Client: The target is an mRNA interferase from the Terrabacteria group: MRRGEIRWADLDPGRGAESNKRRPAVIVSNDGANTTAARLGRGVITVVPVTSNIDRVYPFQVLLPSATTGLAHDSKAQAEQVRSIAGERVGSLIGTVTGVQLAALDEALRLHLAL

The starting design is a 64-residue minibinder: DPEEDVREFARALRRLARIAKGSEELKEYLRFIIRHYKRRAGKDPEFDEEVIRAAEEILREAEQ

Predicted complex (target, then binder):
Amino acid sequence: MRRGEIRWADLDPGRGAESNKRRPAVIVSNDGANTTAARLGRGVITVVPVTSNIDRVYPFQVLLPSATTGLAHDSKAQAEQVRSIAGERVGSLIGTVTGVQLAALDEALRLHLAL
Amino acid sequence: DPEEDVREFARALRRLARIAKGSEELKEYLRFIIRHYKRRAGKDPEFDEEVIRAAEEILREAEQ
């Protein structure tokens, strides 16, 4: 697992009900933390959820073209929904954001988090 | 506040352009953004037009 990878992730582990959905998410935690979480199976990975609902895109969200990301549809990363999840909830690789897309996501996180 | 959202979006695009100065990847990403907002068919015309204007200006500067 590396920063900038898009993976299926089990977000929102409420319990739910049923719909246990896997959703795409961009890994944004640093690679030292990512390696530790993967190796130990009990660390955390910080992710930004992705949705294909791109009707309105706010300044703290980043458009992700399907053609360069491996996503099935043009999508957006929602930096305002950044969250930590257990490393075991991170699933298979979908693709990787480009350098420009990752820089855009960094700026969206800085804007949202006031850094 | 739609006006603040436009300013924040334009500011973010200009910061991105400074980070990725002159890259073909930046130009391709800006073209994608412009196409996206043009396809909205004017659902939020004041916001969409201002984002398009900012992205086109940055793209034109990157192409020089």
């Amino acid at each position: 697992m590396r920063r900038g990878e898009i993976r299926w992730a089990d977000l929102d582990p409420g319990r739910g009900a049923e719909s246990n959905k896997r959703r795409p998410a961009v890994i944004v935690s640093n690679d030292g933390a990512n390696t530790t979480a993967a190796r130990l199976g009990r660390g955390v990975i910080t992710v930004v959820p992705v949705t294909s609902n791109i009707d309105r895109v706010y300044p703290f969200q980043v458009l992700l073209p399907s053609a360069t990301t491996g996503l099935a549809h043009d999508s957006k990363a929602q930096a305002e929904q950044v969250r930590s999840i257990a490393g075991e909830r991170v699933g298979s690789l979908i693709g990787t954001v480009t350098g420009v897309q990752l820089a855009a996501l960094d700026e969206a996180l800085r804007l949202h988090l006031a850094l | 506040d739609p006006e603040e959202d436009v300013r924040e979006f334009a500011r973010a695009l200009r910061r991105l352009a400074r980070i990725a100065k002159g890259s073909e990847e930046l130009k391709e990403y800006l073209r994608f953004i412009i196409r996206h907002y043009k396809r909205r068919a004017g659902k939020d015309p004041e916001f969409d037009e201002e984002v398009i204007r900012a992205a086109e200006e940055i793209l034109r500067e990157a192409e020089q």

Where do they meet?

Consultant: The binder's first two helices cover the target's I54–P65 stretch, D74, T98 and the helix spanning G99–L111. Nothing here has been made or tested; structures and binding outcomes alike are predictions. We compare each mutant with the reference, the best design so far.

Client: Binder Y29 hydrogen-bonds to the target's L63 backbone and packs against L63, V100 and Q101. True or false: Y29M and the starting design are predicted to bind about equally?

Consultant: False; the mutant is predicted to bind far worse. Methionine touches target V100, Q101 and A104 but loses L63, and binder E25 loses its hydrogen bond to target G99. Tyrosine's ring and hydroxyl probably tie the two target segments to the binder.

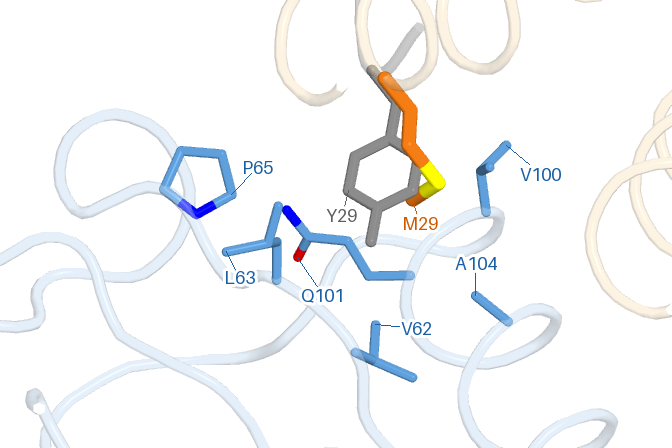
Y29M near target L63, V100 and Q101, with the old side chain gray, the new one orange and target residues blue. Throughout, dashed lines are the polar contacts of just the one model drawn; some don't hold up in repeat predictions, and the text doesn't count them.

Client: Binder H36 hydrogen-bonds to the target's I54 backbone and touches I54 and L63. R40 bonds to the target's D55 backbone, while I52 has no lasting contact. Is the predicted effect of H36Y+R40V+I52V positive, negative or null?

Consultant: Negative. Y36 keeps histidine's contacts and adds target V57, but neither valine engages the target. Losing the D55 bond is a plausible cause, though the three mutations are not separated.

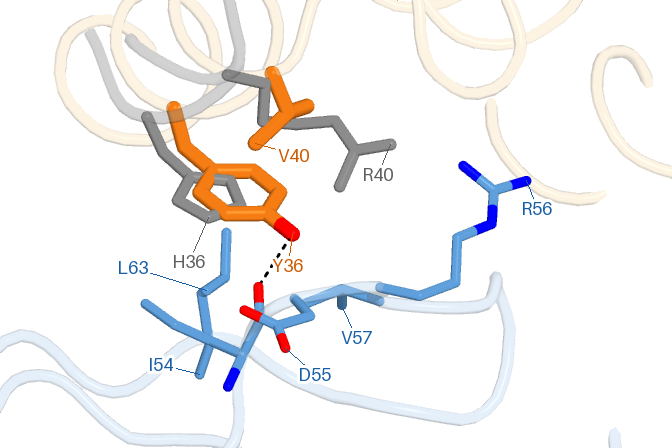
H36Y and R40V beside target I54, D55, V57 and L63.

Client: Binder D5 forms a salt bridge with target R56 and touches P59. Y37 hydrogen-bonds to the target's V57 backbone, and H36 lies against I54 and L63. What happens to predicted binding with D5E+H36Y+Y37F?

Consultant: It improves, making this the reference. E5 keeps aspartate's contacts, Y36 again adds target V57, and F37 gives up its hydrogen bond. The larger ring at 36 may cover the nonpolar patch better, but no single mutation can take the credit.

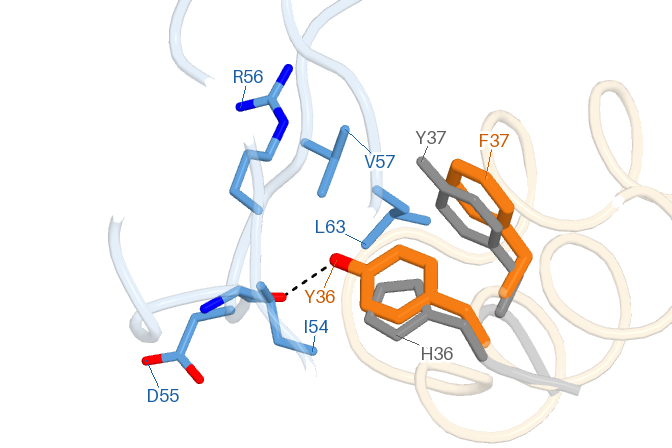
H36Y and Y37F beside target I54, V57 and L63.

Client: Binder E25 hydrogen-bonds to target T98 and the backbone of G99 and V100. Y29 bonds to target L63 and now touches P65 too. What is the predicted verdict on E25Q+Y29K?

Consultant: Strongly detrimental. No reliable binding arrangement emerges, so new contacts cannot be read. Glutamate probably suits the exposed backbone NH groups at the start of the target helix, while lysine seems a poor substitute for a packed ring. Either change could be responsible.

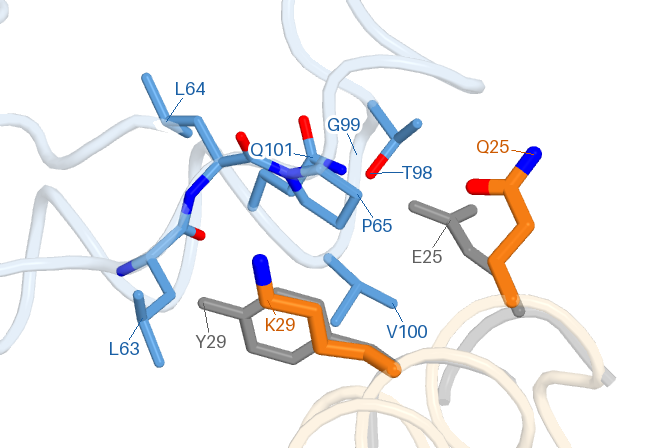
E25Q+Y29K laid onto the earlier design's pose, near target L63, T98, G99 and V100.

Client: Binder A12, in the first helix, makes no stable target contact. Is A12I expected to be bad news for binding?

Consultant: No, the prediction is good news, and A12I joins the reference. Isoleucine packs against target E107, although binder L16 loses touch with target V100. The larger side chain likely fills a gap beside the nonpolar stem of E107.

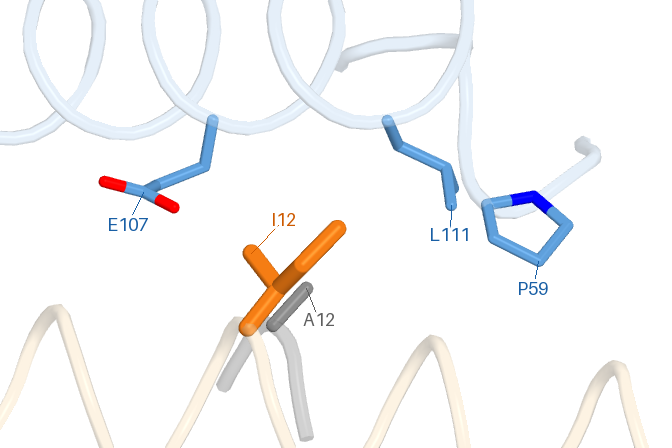
A12I near target P59, E107 and L111.

Client: Neither A17, in the binder's first helix, nor F47, in its third, has a lasting target contact. Is A17L+F47L a worse predicted binder than the reference?

Consultant: No, it is predicted to bind better, and both mutations are kept. L17 stays off the target and L47 only grazes target R56, so contacts do not explain the gain. The binder's own packing may improve.

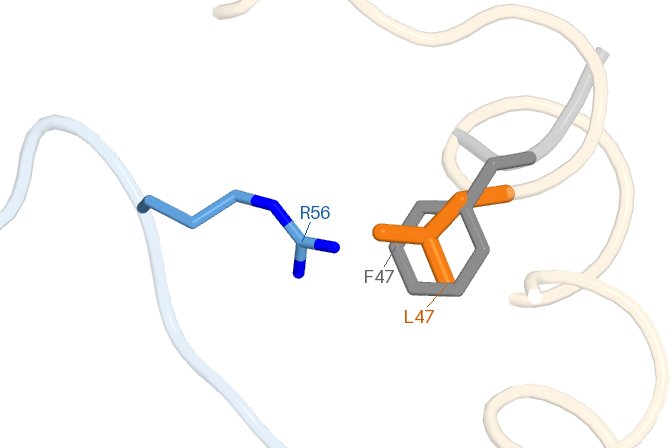
F47L near target R56.

Client: Binder R18 also has no stable contact with the target. True or false: R18E and the reference should bind about equally?

Consultant: True, according to the prediction. Glutamate makes no contact either, which probably explains why reversing the charge matters little. The reference keeps R18.

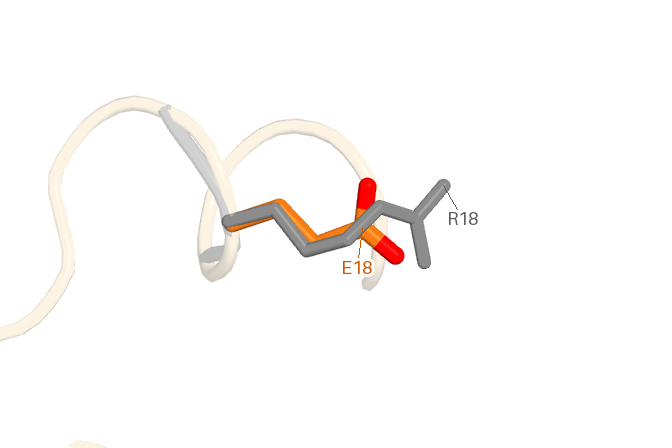
R18E, with no target residue close enough to be drawn.

Client: Binder I12 rests on target E107, I19 brushes A103, and E25 hydrogen-bonds to the T98–V100 segment. Is the computed effect of I12T+I19W+E25W positive, negative or null?

Consultant: Strongly negative, with no dependable placement on the target. Threonine offers less nonpolar surface, two tryptophans may crowd the interface, and E25's carboxylate is gone. Their separate costs are unknown.

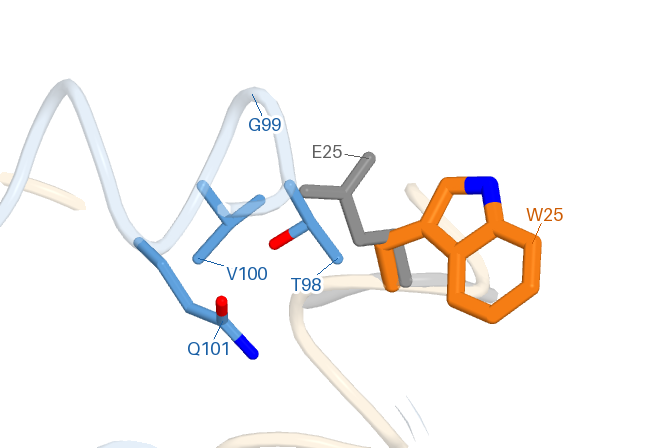
E25W, with the mutant laid onto the earlier design's pose, beside target T98, G99 and V100.

Client: Binder F32 lies against target L63, P65 and D74. What happens to modelled binding with F32Y?

Consultant: It is roughly unchanged, so F32 stays. Tyrosine keeps the packing and adds a hydrogen bond to target D74, while binder Y29 loses target P65. The new bond may merely replace bonds to water.

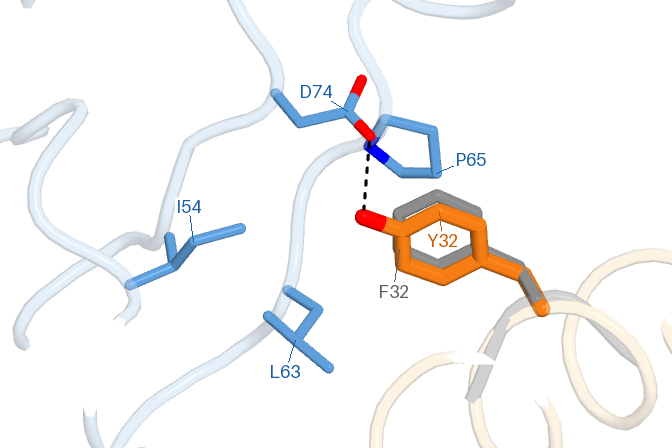
F32Y beside target L63, P65 and D74.

Client: Binder L26 touches target V100. Y36 packs against target I54, V57 and L63 and bonds to the I54 backbone. What is the predicted verdict on L26I+Y36F?

Consultant: Detrimental. Both positions keep their packing partners, but F36 cannot make the hydrogen bond. Binder Y29 also loses packing against target L63 and P65, and binder D44 loses its salt bridge to target R56. The hydroxyl may help position the helix, though L26I could share the blame.

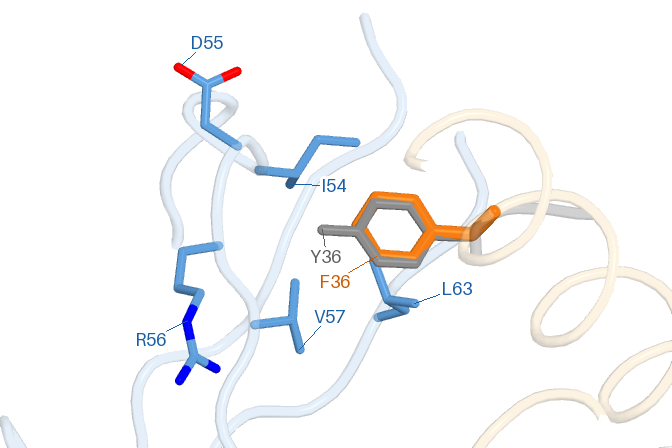
Y36F beside target I54, V57 and L63.

Client: Binder A20 only skims target V100. Is A20S expected to be bad news for binding?

Consultant: No, it is predicted to be neither good nor bad. Serine skims V100 too, and is probably small enough to disturb nothing. A20 stays.

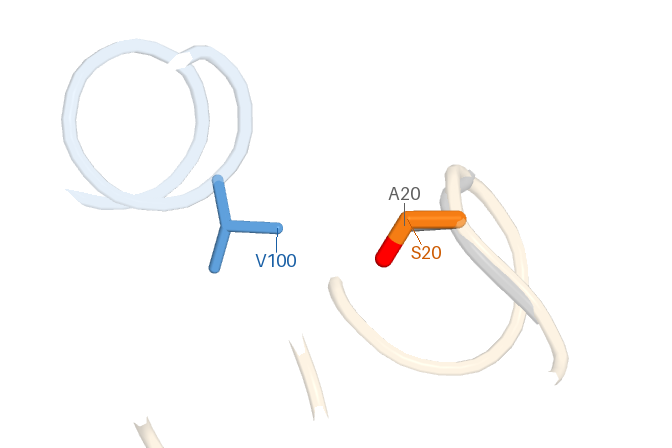
A20S near target V100.

Client: Binder E5 pairs with target R56 and touches Y58 and P59. R15 forms a salt bridge with target E107, and F32 covers L63, P65 and D74. Is E5R+R15G+F32M a worse predicted binder than the reference?

Consultant: Yes, far worse. Both salt bridges vanish, M32 loses target D74, and binder Y29 lets go of target L63. Arginine near target R56 may be repelled, and glycine may loosen the binder's helix, but these effects cannot be disentangled.

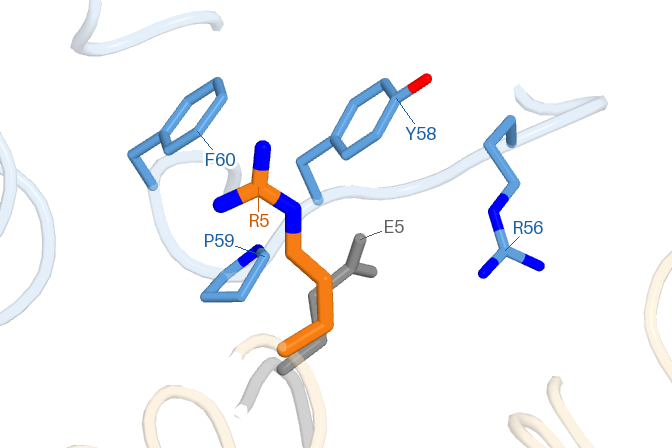
E5R near target R56, Y58 and P59.

Client: Binder A20 sits at the edge of target V100. R40 bonds to the target's D55 backbone, close to the similarly charged R56. True or false: A20E+R40W and the reference should bind about equally?

Consultant: False; the mutant is predicted to bind worse. E20 presses against target V100, and W40 touches D55 without the hydrogen bond. Binder D44 also loses its bridge to target R56. Both mutants replacing R40 fare worse, suggesting its bond matters, though neither isolates it.

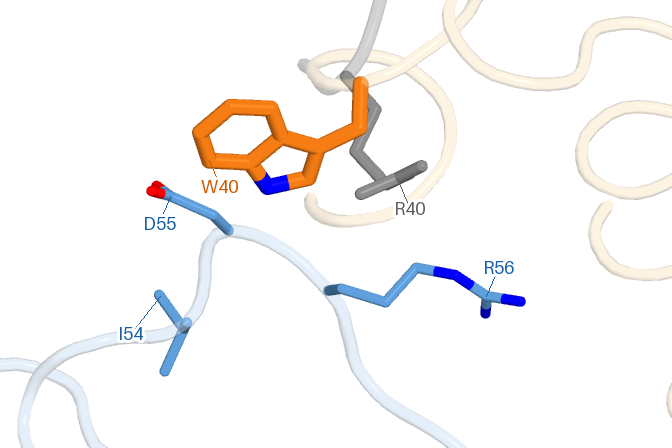
R40W beside target I54, D55 and R56.

Client: Back to binder E5, which pairs with target R56 and touches Y58 and P59. Is the predicted effect of E5Q positive, negative or null?

Consultant: Null, so E5 stays. Glutamine keeps the packing and hydrogen-bonds to R56. A neutral polar partner apparently serves as well as a charged one.

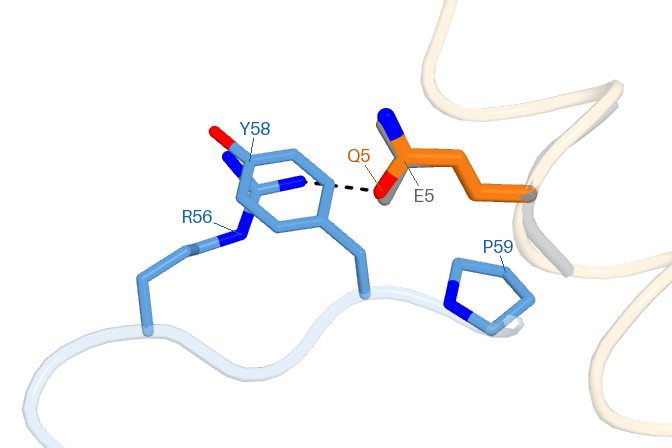
E5Q beside target R56, Y58 and P59.

Client: Binder R15 both packs against target E107 and pairs with its charge. What happens to predicted binding with R15K?

Consultant: Little changes, and R15 stays. Lysine preserves both interactions, though it sits near the target's positive R110. Either long, basic side chain seems adequate.

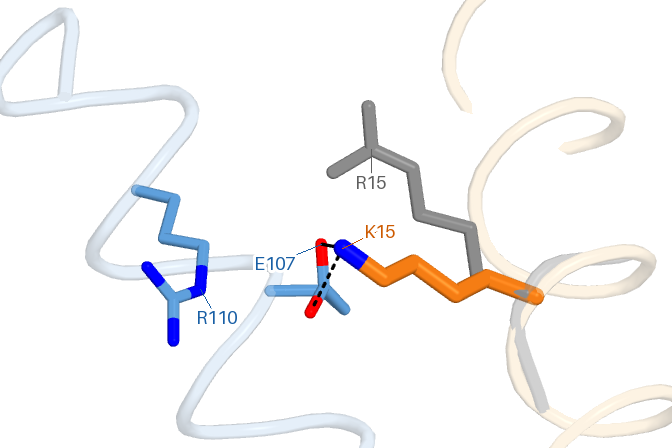
R15K beside target E107 and R110.

Client: Binder E5 pairs with target R56, E25 bonds to T98, G99 and V100, and F32 covers L63, P65 and D74. What is the predicted verdict on E5F+E25R+F32Y?

Consultant: Detrimental. F5 packs against target V57, Y58 and P59 but loses R56. R25 touches target T98 and V100 without hydrogen bonds, and Y32 bonds to D74. Since F32Y alone is neutral, the lost polar contacts at 5 and 25 are the likelier causes.

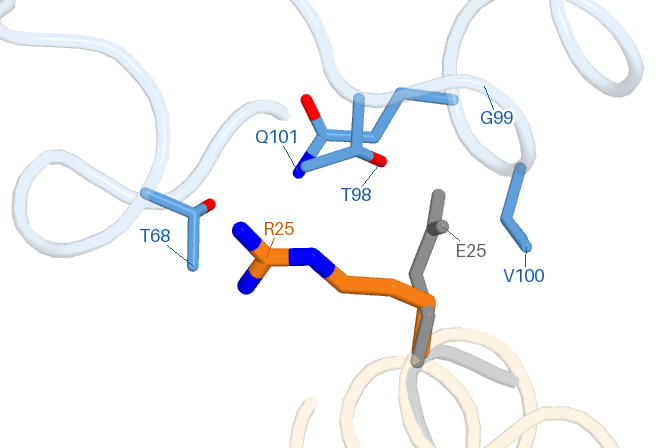
E25R beside target T98, G99 and V100.

Client: Which design is best overall?

Consultant: The one carrying D5E+A12I+A17L+H36Y+Y37F+F47L, predicted to bind far better than the start, with a confidently modelled interface: DPEEEVREFARILRRLLRIAKGSEELKEYLRFIIRYFKRRAGKDPELDEEVIRAAEEILREAEQ

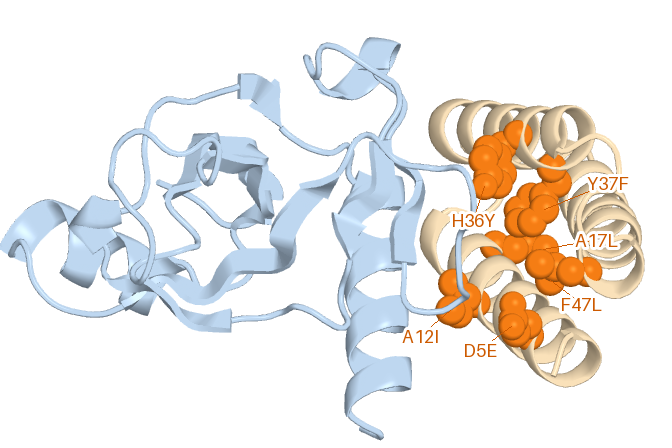
The final complex, with the target pale blue, the binder pale orange and side chains that differ from the start as orange spheres.

Client: What does this target want from a binder?

Consultant: The predictions favor aromatic packing secured by hydrogen bonds to the target's backbone. On the binder's second helix, that means tyrosine at 29 for target L63, tyrosine at 36 for I54, and phenylalanine or tyrosine at 32 over P65. They also favor glutamate at 25 for target T98–V100 and arginine at 40 for D55. Support for 25, 36 and 40 comes only from combined mutations.

On the first helix, they favor isoleucine at 12 and arginine or lysine at 15 against target E107, with glutamate or glutamine at 5 facing R56. Leucines at binder 17 and 47 help as a pair, while 18 tolerates glutamate and 20 tolerates serine.

Avoid replacing Y29 or trading backbone hydrogen bonds at 25, 36 and 40 for bulk or nonpolar contact. Every mutant that loses one of those bonds is predicted to bind worse.